User: The target is a bacterial bAvd-like domain-containing protein.
Target sequence: MALYYHLPVYKASYDLLLAIFLLTKNFSREYKYTIGEDLKKTAAEMILNIYRANSAAAKKEIIQKARENLEVIRLYTRLLKDLKQISAEKLIQVNELIESVSRQTAGWQNSSK
Starting minibinder: MEEERKVTYEELIEILKEIGVKNPEKFIDEDKSVYYIVKPEENGAHVQVWRDNKKLAEWKVEIDKDGLNYYYPVQ

Modelled complex:
Amino acid sequence: MALYYHLPVYKASYDLLLAIFLLTKNFSREYKYTIGEDLKKTAAEMILNIYRANSAAAKKEIIQKARENLEVIRLYTRLLKDLKQISAEKLIQVNELIESVSRQTAGWQNSSK
Amino acid sequence: MEEERKVTYEELIEILKEIGVKNPEKFIDEDKSVYYIVKPEENGAHVQVWRDNKKLAEWKVEIDKDGLNYYYPVQ
Repeated sequence: MALYYHLPVYKASYDLLLAIFLLTKNFSREYKYTIGEDLKKTAAEMILNIYRANSAAAKKEIIQKARENLEVIRLYTRLLKDLKQISAEKLIQVNELIESVSRQTAGWQNSSK
Repeated sequence: MEEERKVTYEELIEILKEIGVKNPEKFIDEDKSVYYIVKPEENGAHVQVWRDNKKLAEWKVEIDKDGLNYYYPVQ
């Protein structure tokens, strides 16, 4: 069983998870316990699915679940920018992390059975 | 037959940059307790991570036609 944190896809996913937790830390109460909580839970599910895919013989469906989690994260961060709760610069930074996970999980899914 | 190279983190980063991988240090954390075996490939590299004669991980990095790189596990 591969040591998980030596996989670049895991590092990309962890970096996104950390960024989401840091992003939501300073949300006002209105957003912190609503979209902020949903965002954190979705990011946690994403990395759990990546962990499970690493251990599974049949990986494609589990990777697809991680990719669906990622699309929810993309939607929510865009929404937060449109609601002016995060800056355009912050959205760009987070979106770079989202795209990194997207590319790596796509490549992994395409190379899997 | 290409010679497999047993390298450190710093050497791995240098090799990946020479191949054309952008900002590989963003995707690979330094761990001084491991060594790497790197096989360059046409559009990327195949990398194994080892400690004390035990393989800890194996992955590839590929560079697409737009110069963007992506990494995925190999098993």
All structures and effects here come from computation, with none measured in an experiment.

The first trial is p.Asp31Trp. The binder's Asp31, in a loop, hydrogen-bonds to the target's His6 and rests against it. What happens?

Model: The swap is predicted to destabilize the complex, and the variant has no reliable docked position. A bulky indole probably cannot replace a small carboxylate beside that histidine. The starting design remains the template, the running best.

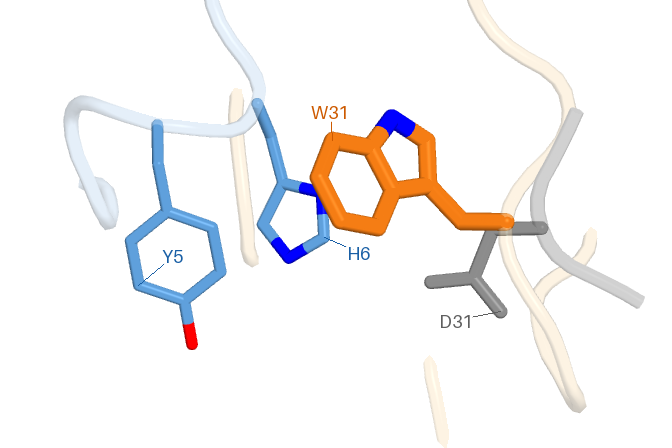
The p.Asp31Trp site near target Tyr5 and His6, with the old side chain gray, the new one orange and target residues blue. These views use one predicted model apiece and draw its polar contacts as dashes; the description keeps to bonds found in a majority of the models.

User: What about p.Asp29Asn? In the same loop, Asp29 forms a salt bridge with target Lys11.

Model: The modelled interaction gets stronger, and this becomes the template. Asn29 still touches Lys11, now lies against target Tyr5 and hydrogen-bonds to its backbone. The binder's Lys26 backbone also bonds to Lys11. An amide can donate a hydrogen bond where a carboxylate cannot, which may outweigh the lost charge pair.

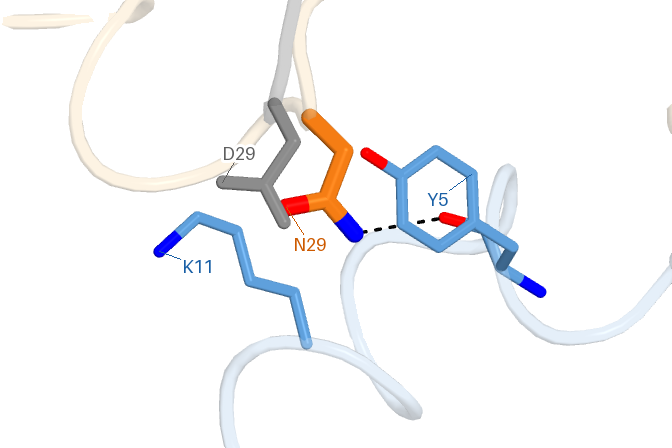
A close-up of p.Asp29Asn with target Tyr5 and Lys11.

User: Next is p.Glu30Asp/p.Val49Ala/p.Glu58Asn. The backbone of loop residue Glu30 bonds to target Tyr5. On the strands, Val49 meets target His6 and Glu58 grazes target Leu7.

Model: Predicted affinity is lower, so the template stands. Asp30 has no lasting contact, Ala49 hardly reaches His6, and Asn58 remains marginal. Looser packing around the histidine may contribute, but the swaps cannot be separated.

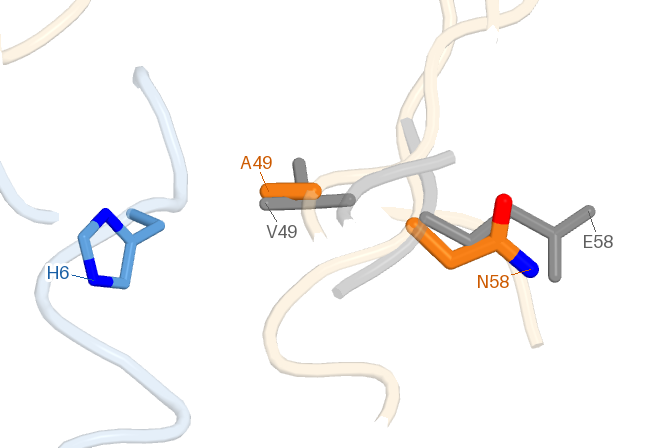
The swaps p.Val49Ala/p.Glu58Asn beside target His6.

User: And p.Ala57Val/p.Tyr70Ala/p.Gln75Asn? Ala57, on strand 4, touches target His6 and Leu7. Tyr70, on strand 5, covers target Arg103 and Gly107, while terminal Gln75 has no consistent partner in this template.

Model: This variant is more likely to bind, by the model, and all three swaps carry forward. Val57 adds target Leu3 to its contacts, though binder Leu56 slips off His6. Ala70 only brushes Arg103, and Asn75 lightly touches target Asn54 and Lys59. Valine may fill the hydrophobic patch better, but no swap can take sole credit.

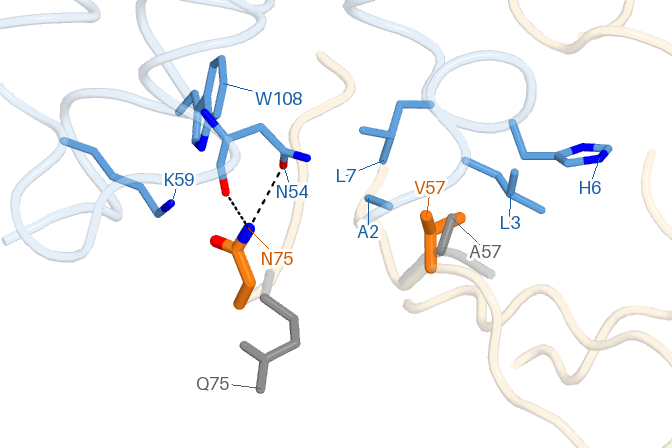
The swaps p.Ala57Val/p.Gln75Asn among target residues including Leu3, His6, Leu7, Asn54 and Lys59.

User: How does p.Ile28Asp fare? This loop isoleucine only skims target Pro8 and Lys11.

Model: The modelled interaction gets much weaker, and the swap is dropped. Asp28 moves against target Tyr5, while binder Asn29 loses Tyr5 and binder Lys26 loses its bond to Lys11. The binder's Glu25 gains target Ser100 and Arg103, and its Phe27 gains Pro8. This rearrangement suggests that the isoleucine helps hold the loop in place.

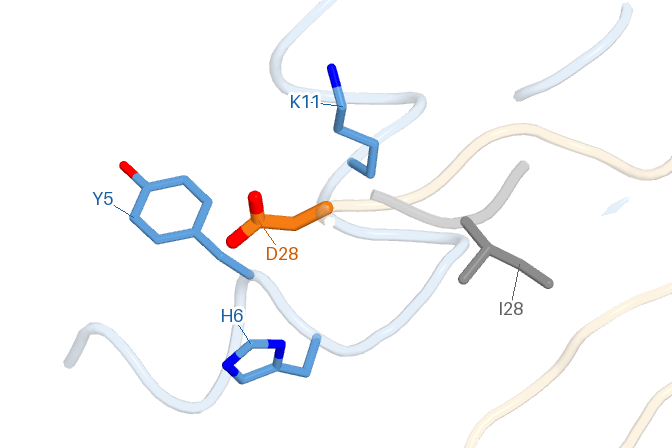
The p.Ile28Asp site with target Tyr5, His6 and Lys11, the old binder laid onto the new pose.

User: Consider p.Trp59Tyr. On strand 4, Trp59 lies against target Leu7 and Pro8 and hydrogen-bonds to the target's His6 backbone.

Model: Predicted affinity falls, so tryptophan stays. Tyr59 keeps only Pro8. Its hydroxyl probably cannot reach where the indole NH donates its bond.

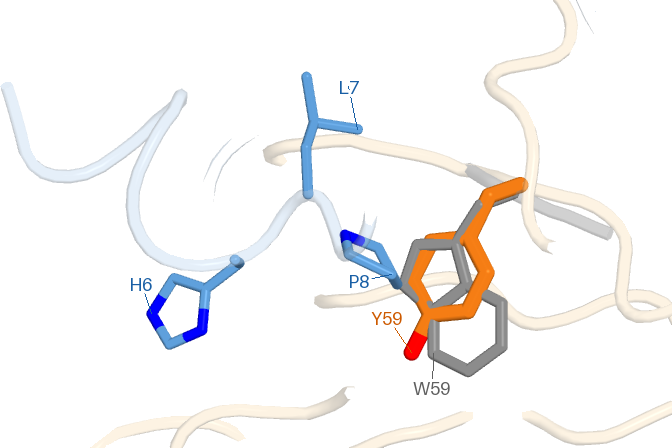
A view of p.Trp59Tyr with target His6, Leu7 and Pro8.

User: What of p.Lys26Glu/p.Asn29Asp/p.Tyr72Phe? The Lys26 backbone bonds to target Lys11, and Asn29 holds target Tyr5 and Lys11. Tyr72, on strand 5, covers target Gly107, Trp108 and Ser111.

Model: Together they are predicted to destabilize the complex, and none is kept. Glu26 just grazes target Lys11 and Asp15. Asp29 regains the salt bridge but leaves Tyr5, and binder Glu30 loses its bond there too. Phe72 keeps the same neighbours, so the loop seems the likelier cause, consistent with the earlier preference for Asn29.

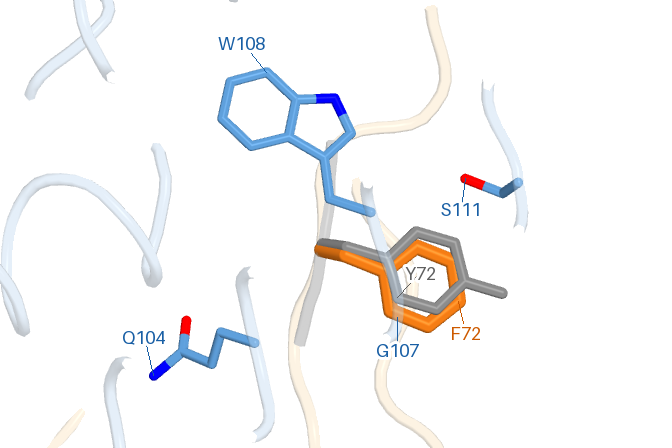
The swap p.Tyr72Phe with target Gln104, Gly107, Trp108 and Ser111.

User: Then p.Pro73Lys? Pro73, on strand 5, nestles against target Leu7, Val9 and Trp108.

Model: By the model, this is less likely to bind, and proline remains. Lys73 keeps Leu7 and Trp108, reaches target Asn54 and makes a backbone bond to target Ser111, but loses Val9. A compact, rigid ring probably suits this hydrophobic spot better than a flexible, charged chain.

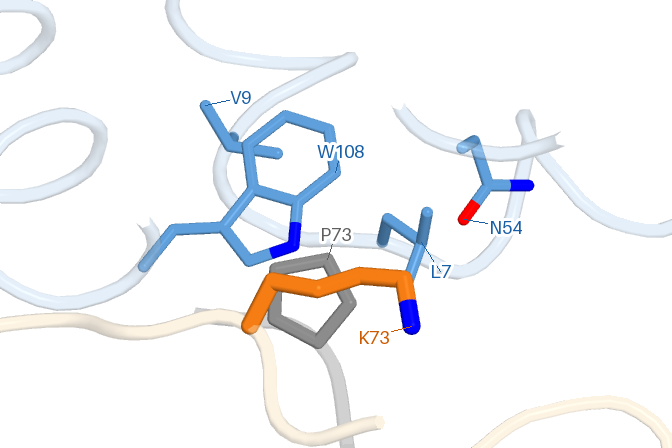
The p.Pro73Lys site with target Leu7, Val9, Asn54 and Trp108.

User: What about p.Asp31Leu/p.Tyr71Gln/p.Tyr72Leu? Asp31 bonds to target His6. On strand 5, Tyr71 touches target Pro8 and Gln104, and Tyr72 covers target Gly107, Trp108 and Ser111.

Model: Predicted affinity is far lower, with no trustworthy placement of the binder, so the template holds. Removing a polar anchor and two aromatic rings at once is a plausible cause, though their shares are unknown.

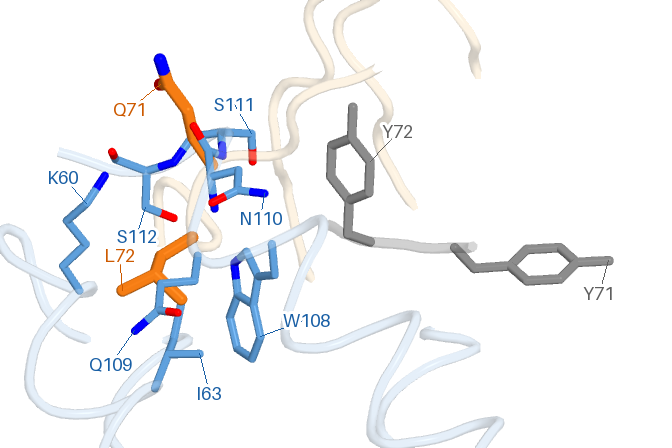
The swaps p.Tyr71Gln/p.Tyr72Leu near target residues including Trp108 and Ser111, the variant laid onto the earlier design's pose.

User: Now p.Asn69Ser. On strand 5, Asn69 bonds through its backbone to target Arg103.

Model: The swap is predicted to stabilize the complex and joins the template. Ser69 makes the same backbone bond, so the contacts do not explain the gain.

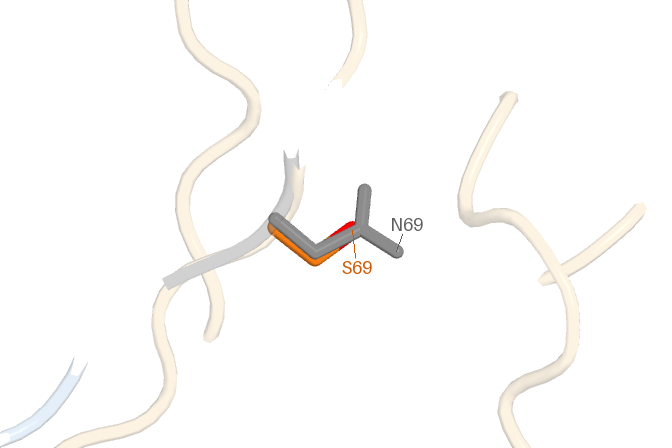
A close-up of p.Asn69Ser, with no target residue near enough to be drawn.

User: And p.Val21Ala/p.Glu42Lys/p.Tyr72Trp? Loop residues Val21 and Glu42 have no regular contact with the target, while Tyr72 covers its Gly107, Trp108 and Ser111.

Model: Predicted affinity rises, making this the template. Ala21 and Lys42 stay out of the interface. Trp72 keeps the tyrosine's partners and adds a hydrogen bond to Ser111. Binder Phe27 and Ala70 now meet target Gln104, although binder Trp59 leaves Leu7. Glycine leaves room on a helix for a broad ring, so Trp72 is a plausible contributor, though it is not tested alone.

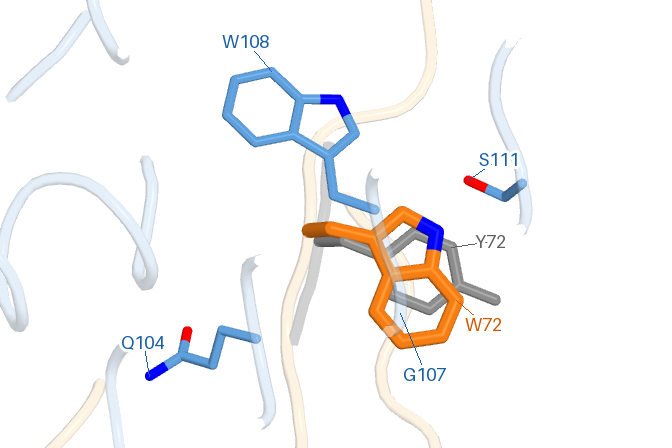
The swap p.Tyr72Trp with target Gln104, Gly107, Trp108 and Ser111.

User: How about p.Lys26Met/p.Trp59Phe/p.Leu68Phe? The Lys26 backbone bonds to target Lys11, Trp59 engages the target's His6 backbone and Pro8, and Leu68, on strand 5, leans on target Arg103.

Model: The modelled interaction weakens sharply, and the set is discarded. Met26 and Phe68 preserve their contacts, but Phe59, lacking a side-chain donor, keeps only Pro8, as tyrosine did. Binder Ser69 and Ala70 also let go of Arg103, and Ala70 of target Gln104, while binder Phe27 gains target Ser100. The damage may therefore have several sources.

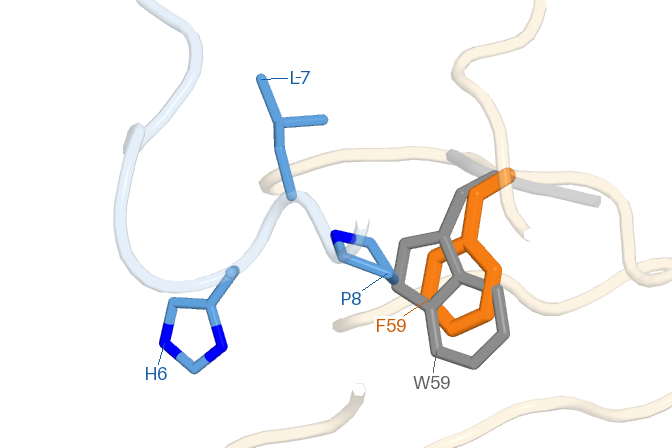
A view of p.Trp59Phe with target His6, Leu7 and Pro8.

User: What does p.Trp72Glu do? Trp72 spreads over target Gly107, Trp108 and Ser111 and bonds to that serine.

Model: It is far less likely to bind, by the model, so Trp72 stays. Glu72 still bonds to Ser111 and touches Gly107 and Trp108, but no longer packs against the serine. Binder Phe27 and Ala70 lose target Gln104, and binder Ser69 loses Arg103. The ring's broad surface seems to matter more than the hydrogen bond.

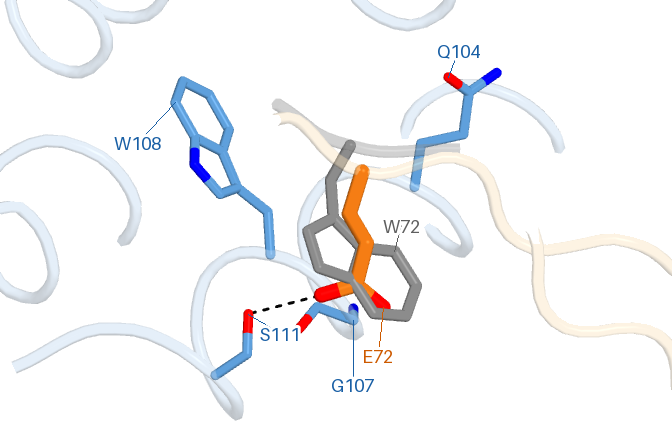
The p.Trp72Glu site with target Gln104, Gly107, Trp108 and Ser111.

User: Take p.Lys26Glu/p.Leu56Pro/p.Leu68Lys. The Lys26 backbone bonds to target Lys11, Leu56 on strand 4 brushes target Leu3 and His6, and Leu68 rests on target Arg103.

Model: These are predicted to destabilize the complex greatly and are left behind. Glu26 retains the bond, but Pro56 and Lys68 lose touch with the target. Binder Val57 comes off His6 and Trp72 stops packing against Ser111, though Trp59 regains Leu7. Proline may distort the strand, and lysine may be repelled by the arginine.

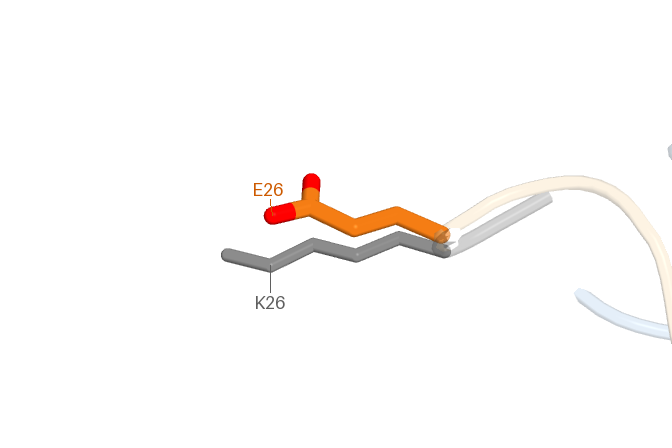
A close-up of p.Lys26Glu, with no target residue within drawing range.

User: What about p.Asn29Thr/p.Glu30Arg/p.Ala70Gly? Asn29 and Glu30 both bond to target Tyr5, Asn29 also touches target Lys11, and Ala70 sits against target Arg103 and Gln104.

Model: Predicted affinity drops steeply, leaving the template unchanged. Thr29 holds Tyr5 but not Lys11, Arg30 has no stable contact, and Gly70 scarcely meets Arg103. Binder Phe27 and Leu68 lose Gln104 and Arg103 respectively, and Trp72 loses its bond to target Ser111. Both the loop and strand 5 appear to loosen, the latter perhaps through glycine's flexibility.

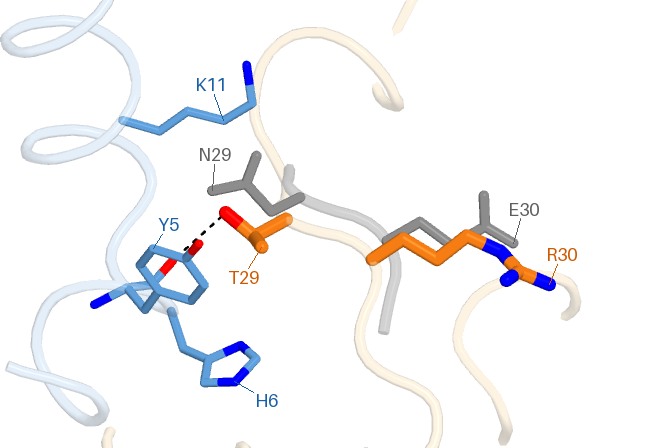
The swaps p.Asn29Thr/p.Glu30Arg with target Tyr5, His6 and Lys11.

User: And p.Leu56His/p.Ala70Arg/p.Tyr71His? Leu56 skims target Leu3 and His6, Ala70 meets target Arg103 and Gln104, and Tyr71 lies on target Pro8 and Gln104.

Model: The modelled interaction becomes much weaker, so these are not adopted. His56 settles on Leu3 and His71 keeps the tyrosine's partners, but Arg70 touches only Arg103, a like charge that may repel it. Binder Phe27 loses Gln104, Val57 loses His6, and Trp59 loses its bond to the His6 backbone. No single swap can be blamed.

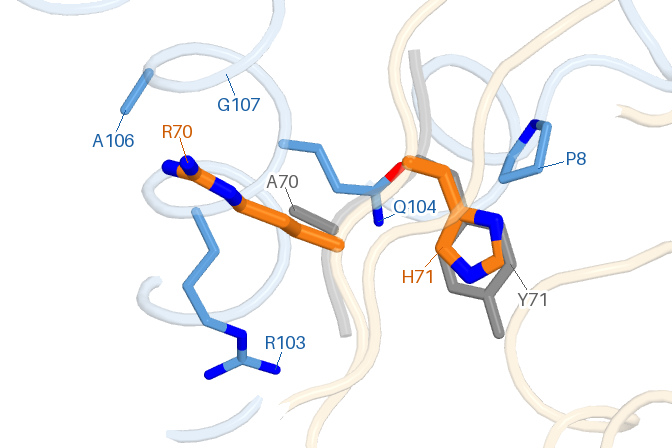
The swaps p.Ala70Arg/p.Tyr71His near target residues including Pro8, Arg103, Gln104 and Gly107.

User: Which design is best overall, and what does this target want?

Model: The best is the template formed by p.Val21Ala/p.Glu42Lys/p.Tyr72Trp, which also carries Asn29, Val57, Ser69, Ala70 and Asn75. Its interface is modelled with confidence, and its predicted affinity is far higher than at the start.
Final sequence: MEEERKVTYEELIEILKEIGAKNPEKFINEDKSVYYIVKPEKNGAHVQVWRDNKKLVEWKVEIDKDGLSAYWPVN

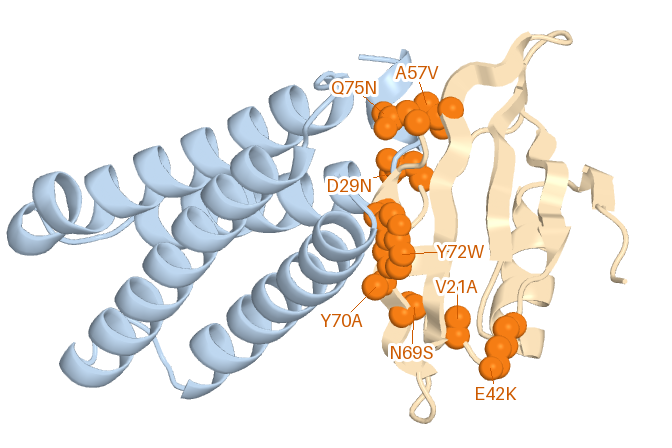
The whole final complex, with the target pale blue, the binder pale orange and side chains that differ from the start as orange spheres.

The predictions favor a binder that holds two areas. Along the target's Leu3 to Lys11, they favor a neutral amide at binder position 29 for the Tyr5 backbone, Asp31 bonding to His6, and valines at 34, 49 and 57 around that histidine. Trp59 supplies both a ring for Pro8 and a donor for the His6 backbone, while Ile28 appears to support the loop.

Along the target helix from Arg103 to Ser111, they favor hydrophobic Leu68, small Ser69 and Ala70, aromatic Tyr71, a broad ring such as tryptophan at 72, and compact Pro73 against target Leu7, Val9 and Trp108. Binder Asn75 adds hydrogen bonds to target Asn54 and Lys59.

The predictions disfavor acids at binder positions 28, 29 and 72, tryptophan at 31, smaller rings at 59 and lysine at 73. On weaker evidence from combined swaps, they also argue against proline at 56, glycine at 70 and positive charges facing the target's Arg103.